Designing a minibinder for a DUF3574 domain-containing protein

The target is a bacterial DUF3574 domain-containing protein, or possibly one domain of it. Its binding site is mostly beta strand, with two strands available for backbone pairing and aromatic and aliphatic side chains between them.

Target sequence: MSGFACGEGGQRAVQEMVYFGTDTPSGSVTPEDWTRFLTETVTPRFPEGLSVWQASGQWRAASGVMVNEPTYILSLIHPGNATTDKAMRDILSSYKTRFHQEAVLRVSSAVCTSL

Starting binder: MYRFVYDQEYLDDEGNPMVARRHLEIDRERGTMKQRAYYYPAGDDPDEVPDYEETEIPVTVSLN

Backbone model:
């Protein structure tokens, strides 16, 4: 894809932004649950760096009703190879299973890095 | 359409506490992410900050 070229000294990478809803059938994802998830599942796969924070999320549910819920946002950059893509999918799958989520929103963009 | 709002605290070059309030709009059908960011000193009322920076980039959106 010739339209995605980094200048000399830049490296192609993928910026991931993942939005984790916190409502569950039995209540909510607690801060303790979130910290454990980060420590046990996320950090081991991406030890070089990540950022997390909280947001208020809003979207239209399938019923047509607007949903509001606290969300955790995970942000990281990886090289975009098969190994790191699998690591992302494993993180999302683990969150869905552990916290009974129907879906997790993953937003990816192409970036150039220069260190 | 997915919308997210959050604040990020940071220090400016002189060490003063600042807030970046970010409004994200993610359009799955168009494959875009638009962000408005408001920057102001910590403790100030964000409703009194009239100007913002706005960007829109193409993204791949997956609902997994």
């Amino acid at each position: 894809m010739s339209g995605f070229a980094c200048g000399e000294g830049g490296q192609r990478a993928v910026q991931e932004m993942v939005y984790f809803g916190t409502d569950t059938p039995s209540g909510s994802v607690t801060p303790e649950d979130w910290t454990r998830f980060l420590t046990e599942t996320v950090t081991p796969r991406f030890p070089e760096g990540l950022s997390v924070w909280q947001a208020s999320g809003q979207w239209r549910a399938a019923s047509g009703v607007m949903v509001n819920e606290p969300t955790y946002i995970l942000s990281l950059i990886h090289p975009g190879n098969a190994t790191t893509d699998k690591a992302m999918r494993d993180i999302l799958s683990s969150y869905k299973t552990r916290f009974h989520q129907e879906a997790v929103l993953r937003v990816s963009s192409a970036v150039c890095t220069s260190l | 359409m997915y919308r997210f709002v959050y604040d990020q605290e940071y220090l400016d070059d002189e060490g003063n506490p600042m807030v970046a309030r970010r409004h994200l709009e993610i359009d799955r059908e168009r494959g875009t992410m638009k962000q408005r960011a408001y920057y102001y000193p910590a403790g100030d009322d964000p409703d009194e900050v009239p100007d913002y920076e706005e960007t829109e980039i193409p993204v791949t959106v997956s609902l997994n």

The 64-residue binder pairs its first strand with target Ser56 and Gln58, and its last with target Val104, Arg106 and Ser108. All structures and binding effects here are computed predictions, and none has been measured. Each variant makes its swaps in the current lead, the best binder so far, and is compared with it.

1. What do Phe4 to Ser and Asn64 to Tyr do? Together they are predicted to be damaging. Phe4 rests against target Tyr19, Gly57, Thr71 and Leu105, whereas the small serine only grazes the surface, and binder Leu24 loses target Tyr19. Tyr64 gains contacts, including a hydrogen bond to target Arg106, but these apparently cannot repay the lost packing.

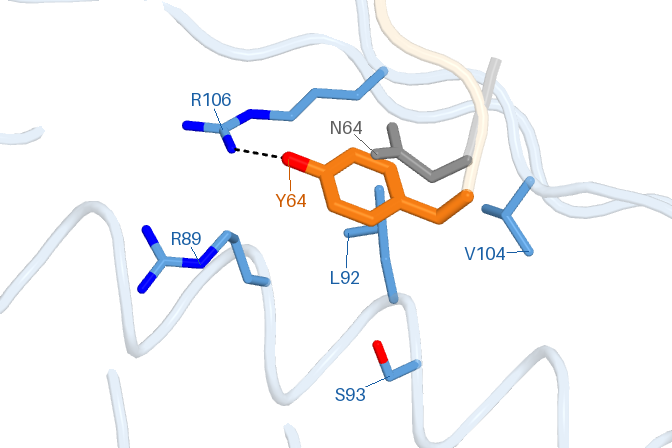
Asn64 to Tyr near target Arg89, Leu92 and Arg106, with the old side chain gray, the new one orange and target residues blue. Dashes in these pictures mark polar contacts in a single prediction; some don't hold up in repeat predictions, and the text doesn't count them.

2. How about Phe4 to Trp with Leu63 to Gly? This is predicted to be severely damaging, and no reliable bound structure emerges. Tryptophan may crowd the space phenylalanine fills, while glycine removes the side chain lying against target Ala103 and Leu105. Either could be responsible.

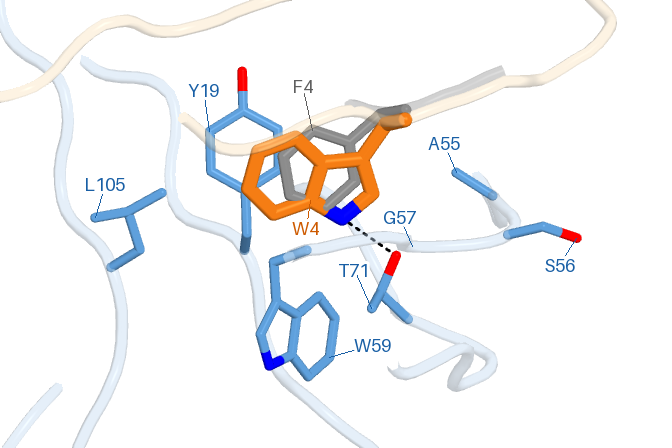
Phe4 to Trp among target Tyr19, Gly57, Thr71 and Leu105.

3. What follows from Tyr2 to Met and Val59 to Ile? The pair is predicted to be highly damaging. In the lead, Tyr2 touches target Trp59 and Leu105, and binder Val59 touches target Val107. Both replacements are hydrophobic, yet the variant cannot be placed with confidence, leaving no contacts to explain the result.

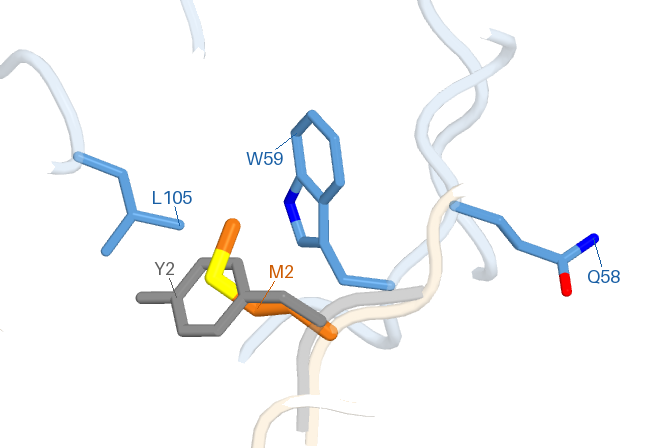
Tyr2 to Met beside target Trp59 and Leu105.

4. What happens with Tyr6 to Phe and Glu25 to Gln? These swaps are predicted to be advantageous, and both enter the current lead. Phe6 keeps tyrosine's contacts with target Trp53, Ala55 and Ile73, and binder Gln8 now reaches Trp53. Shedding a hydroxyl may suit this nonpolar patch. Position 25 has no lasting target contact, though removing its charge could also contribute.

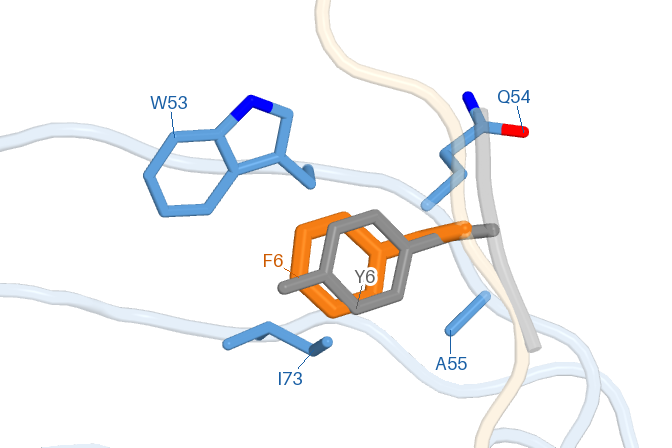
Tyr6 to Phe beside target Trp53, Ala55 and Ile73.

5. Do Tyr2 to Arg and Asp44 to Ala matter? They are predicted to be tolerated, with no clear change, so the lead stays. Arg2 keeps target Trp59 but gives up Leu105, and binder Asn64 loses target Leu92. Position 44 lies in a loop without steady target contact. Arginine's flat, charged tip suits aromatic neighbors, which may offset the losses.

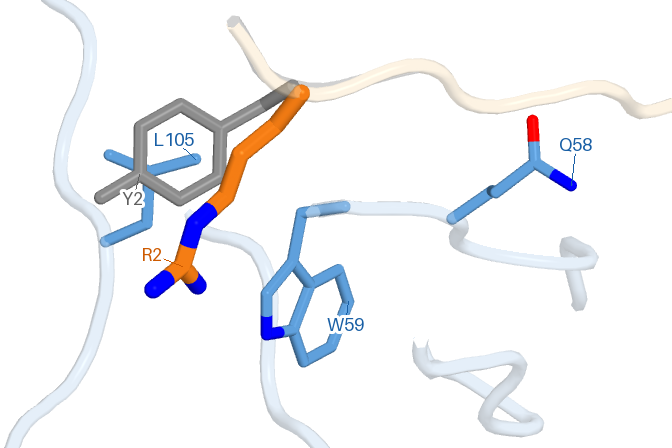
Tyr2 to Arg near target Gln58, Trp59 and Leu105.

6. What comes of Phe4 to Met and Leu63 to Met? The combination is predicted to be severely damaging, with no dependable binding arrangement. In the lead, both residues meet target Leu105, and Phe4 also reaches target Trp59. Flexible methionines preserve hydrophobicity, so side-chain shape probably matters at one or both positions.

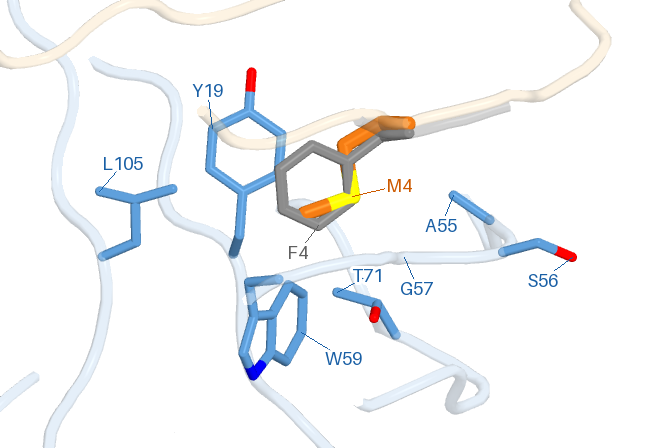
Phe4 to Met among target Tyr19, Trp59, Thr71 and Leu105.

7. What about Ser62 to Thr and Asn64 to Arg? Both together are predicted to be tolerated, leaving the lead in place. Arg64 loses the contact with target Leu92, but the two positions keep their backbone hydrogen bonds to target Arg106 and Val104, respectively. Strand pairing uses main-chain atoms, which may explain this freedom.

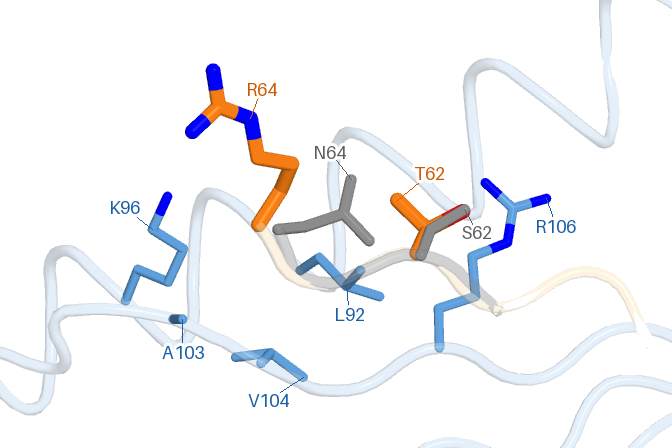
Asn64 to Arg and Ser62 to Thr near target Leu92, Val104 and Arg106.

8. How do Arg3 to Tyr, Leu24 to Gln and Asp44 to Ala fare? The trio is predicted to be advantageous and joins the current lead. Tyr3 keeps the backbone bond to target Gln58 and adds side-chain contact with it. Gln24 replaces leucine's nonpolar contact with a hydrogen bond to target Tyr19, whose hydroxyl suits an amide partner. Ala44 makes no steady contact, so the other two are likelier contributors, though neither is tested alone.

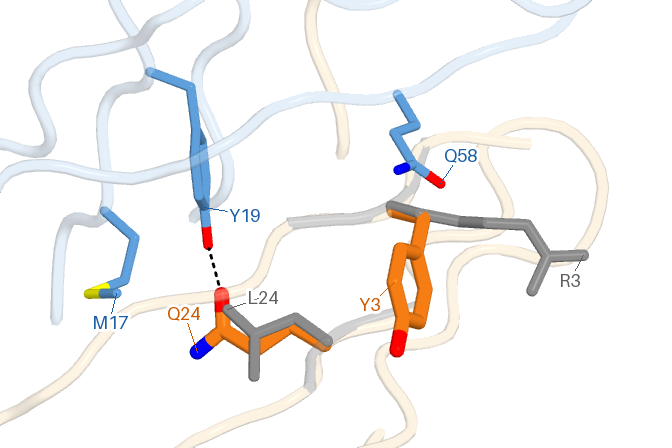
Arg3 to Tyr and Leu24 to Gln with target Met17, Tyr19 and Gln58.

9. What is the effect of Tyr2 to Trp, Val5 to Thr and Gln24 to Met? The set is predicted to be damaging. Trp2 retains target Trp59 and Leu105, and Thr5 retains the backbone bond to target Ser56. Met24, however, only brushes target Tyr19. The lost hydrogen bond is a plausible cause, despite a new contact between binder Val59 and target Ser108.

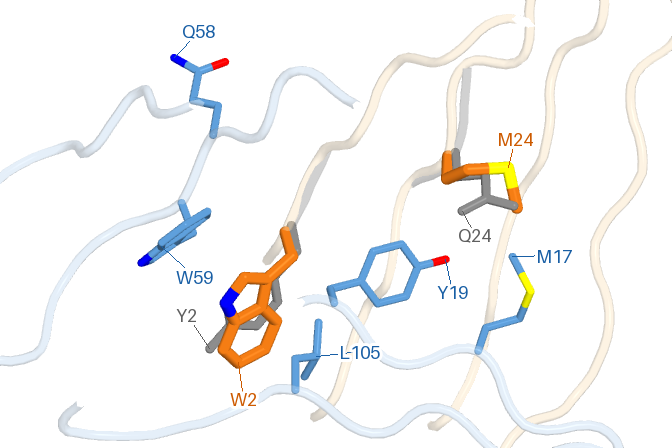
Tyr2 to Trp and Gln24 to Met with target Tyr19, Trp59 and Leu105.

10. Where do Val5 to Thr and Asn64 to Ile take the design? They are predicted to be tolerated, and the lead is unchanged. The backbone bonds to target Ser56 and Val104 persist, and Ile64 touches target Leu92 as asparagine does. This makes Thr5 an unlikely culprit in variant 9.

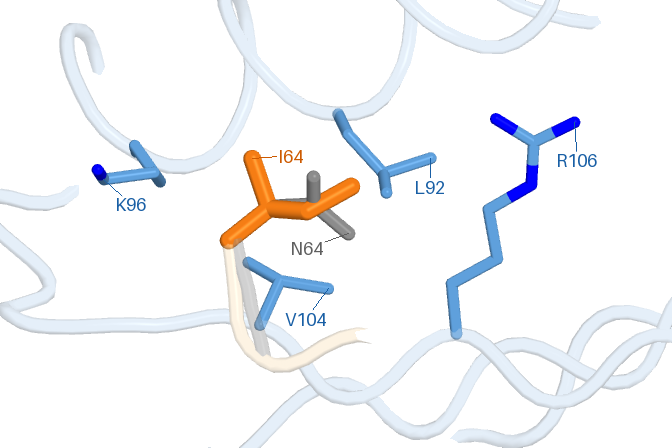
Asn64 to Ile near target Leu92, Lys96 and Val104.

11. What do Ser62 to Asp, Leu63 to Gln and Asn64 to Arg do? They are predicted to be damaging. Strand pairing survives, and Arg64 trades target Leu92 for a backbone hydrogen bond to target Lys96. Gln63 keeps target Leu105 but loses Ala103. Since Arg64 is tolerated in variant 7, a polar amide replacing leucine on this nonpolar surface is a reasonable suspect.

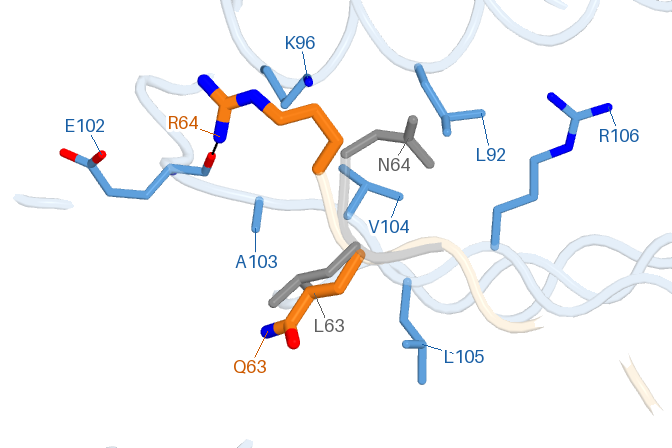
Asn64 to Arg and Leu63 to Gln near target Lys96, Ala103 and Leu105.

12. How do Tyr3 to Glu and Gln8 to Phe turn out? The pair is predicted to be strongly damaging. Glu3 keeps the backbone bond to target Gln58 but loses the ring's contact with it. Phe8 still touches target Trp53, and binder Val59 gains target Ser108. The added negative charge may be unfavorable, but these modest contact changes do not explain so large a drop.

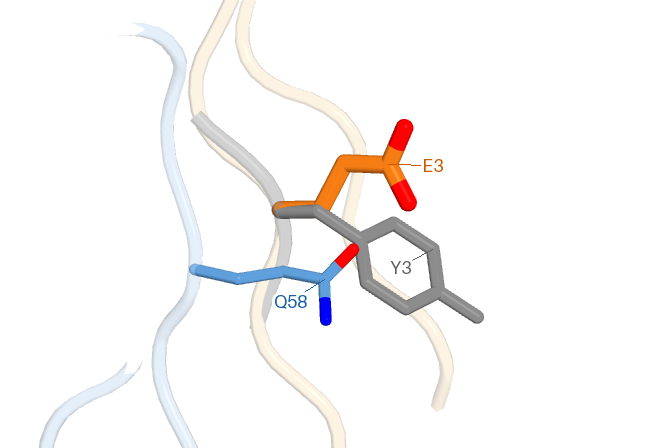
Tyr3 to Glu beside target Gln58.

13. And Tyr2 to His with Thr60 to Ile? This variant is predicted to be tolerated and does not replace the lead. Histidine's smaller ring still meets target Trp59 and Leu105. Ile60 keeps the backbone bond to target Ser108 and adds a contact with target Met1, without evident benefit.

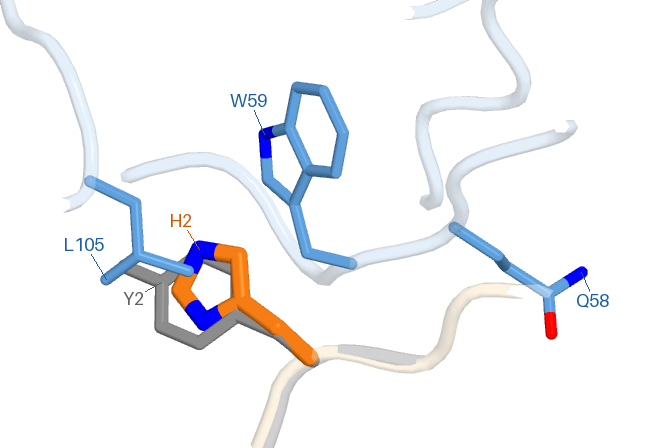
Tyr2 to His beside target Trp59 and Leu105.

14. What results from Phe6 to Leu and Pro58 to Arg? These swaps are predicted to be damaging. Leu6 reaches the same target residues, Trp53, Ala55 and Ile73, and binder position 58 only skims target Ser109 either way. The contacts leave the cause open: leucine may fit less well than a flat ring, or losing proline may loosen the binder.

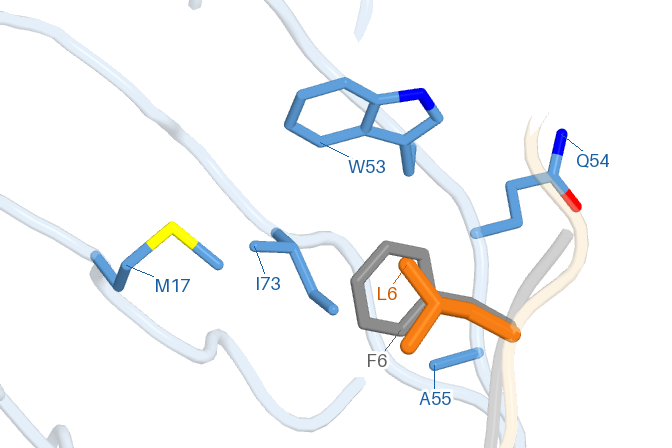
Phe6 to Leu beside target Trp53, Ala55 and Ile73.

15. What about Tyr3 to Trp, Val5 to Ile and Leu63 to Arg? The three are predicted to be damaging. Trp3 extends beyond target Gln58 to Trp59 and Met66, Ile5 keeps its backbone bond, and binder Val61 gains target Leu105. Arg63, however, loses Leu105 and retains only target Ala103. Replacing leucine with a charged residue there may outweigh the added contacts.

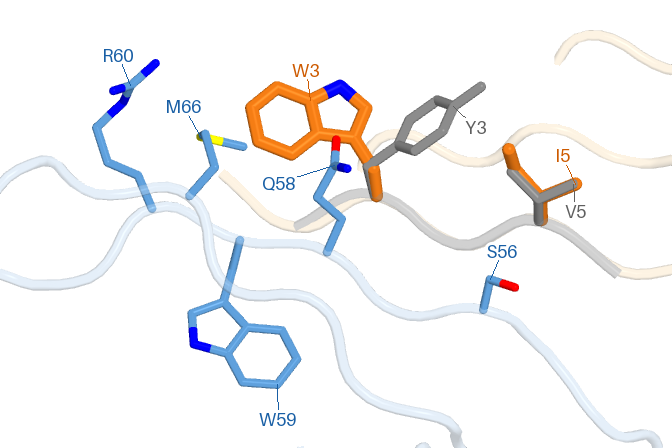
Tyr3 to Trp and Val5 to Ile near target Ser56, Gln58, Trp59 and Met66.

16. How does the binder take Phe4 to Leu and Leu63 to Gln? The pair is predicted to be severely damaging. Leu4 retains only target Tyr19, Gln63 retains only target Ala103, and binder Asn64 loses target Leu92. Neither swapped residue now covers target Leu105, which suggests that the hydrophobic center of the interface is underfilled.

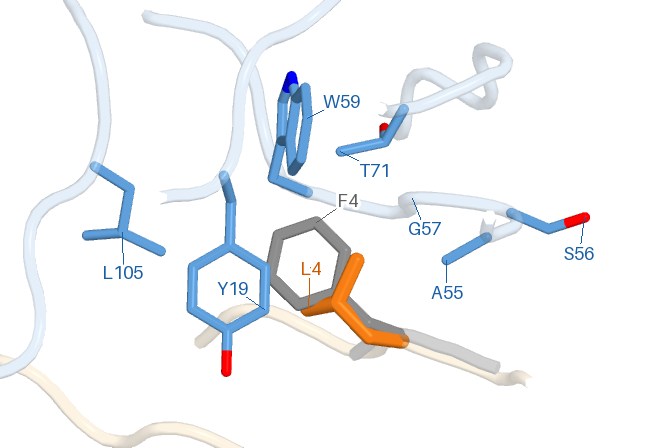
Phe4 to Leu among target Tyr19, Gly57, Thr71 and Leu105.

17. What happens with Val5 to Leu and Phe6 to Ala? This is predicted to be damaging. Leu5 preserves the backbone bond to target Ser56, but Ala6 reaches only target Ala55, leaving Trp53 and Ile73. A methyl group probably covers too little of this patch.

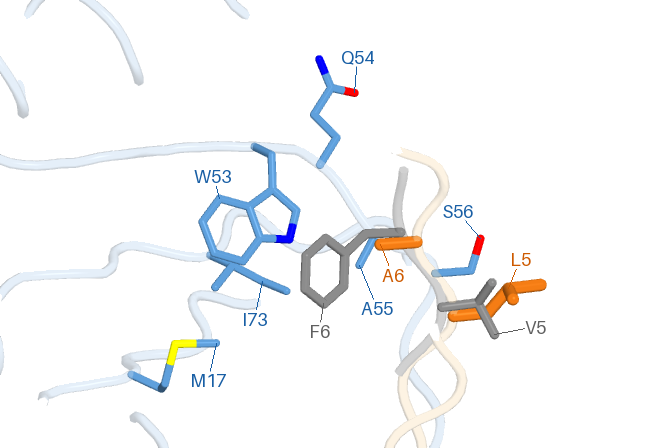
Phe6 to Ala and Val5 to Leu near target Trp53, Ala55, Ser56 and Ile73.

18. What do Tyr2 to Arg and Tyr40 to Arg bring? They are predicted to be advantageous, and both pass into the current lead. As in variant 5, Arg2 keeps target Trp59 without Leu105, and binder Asn64 loses target Leu92. Position 40 has no steady target contact before or after. The contacts do not explain the gain, which might involve overall charge or the binder's own fold.

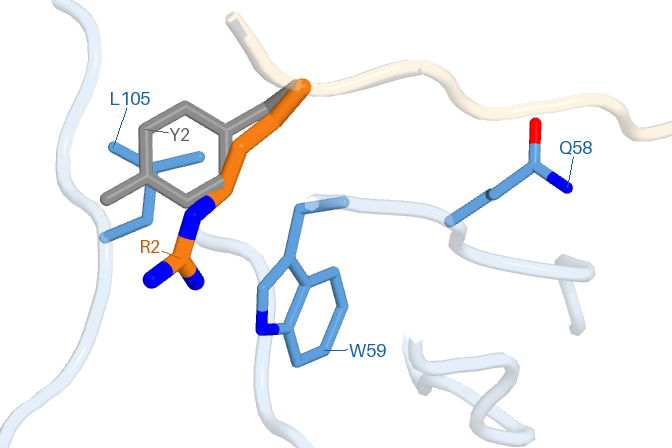
Tyr2 to Arg beside target Trp59 and Leu105.

19. How do Val5 to Asn, Val59 to Ile and Ser62 to Asp fare? The set is predicted to be tolerated, so the lead stands. Asn5 and Asp62 keep their backbone bonds to target Ser56 and Arg106, and Ile59 still touches target Val107. This shifts suspicion toward Met2 in variant 3 and Gln63 in variant 11, although the surrounding sequences differ.

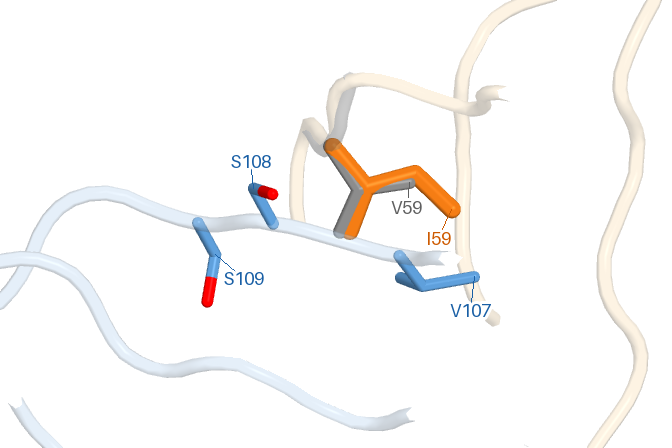
Val59 to Ile near target Val107, Ser108 and Ser109.

The best design overall is variant 18, predicted to bind far better than the start. It carries Arg2, Tyr3, Phe6, Gln24, Gln25, Arg40 and Ala44.

Final binder: MRYFVFDQEYLDDEGNPMVARRHQQIDRERGTMKQRAYYRPAGADPDEVPDYEETEIPVTVSLN

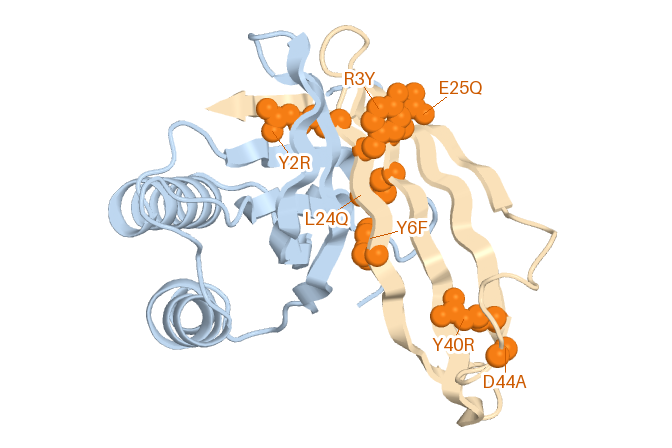
The final complex, with the target pale blue, the binder pale orange and side chains that differ from the start as orange spheres.

The predictions favor a binder that pairs with both target strands, through binder positions 3 and 5 on one side and 60, 62 and 64 on the other. Positions 5, 60, 62 and 64 accept varied side chains while keeping those bonds.

Between the strands, the predictions favor Phe4 against target Tyr19 and Leu105, Leu63 against target Ala103 and Leu105, and Phe6 over target Trp53, Ala55 and Ile73. Binder Ile26 and Val59 supply branched hydrophobic contacts with target Val107. The preferred design also has Gln24 hydrogen-bonded to target Tyr19, Tyr3 beside target Gln58, and Arg2 against target Trp59, where tyrosine or histidine also serves.

The predictions argue against replacing Phe4 or Leu63, shrinking Phe6, or using methionine at binder positions 2 or 24 or glutamate at 3. Because every variant combines swaps, these preferences remain inferences.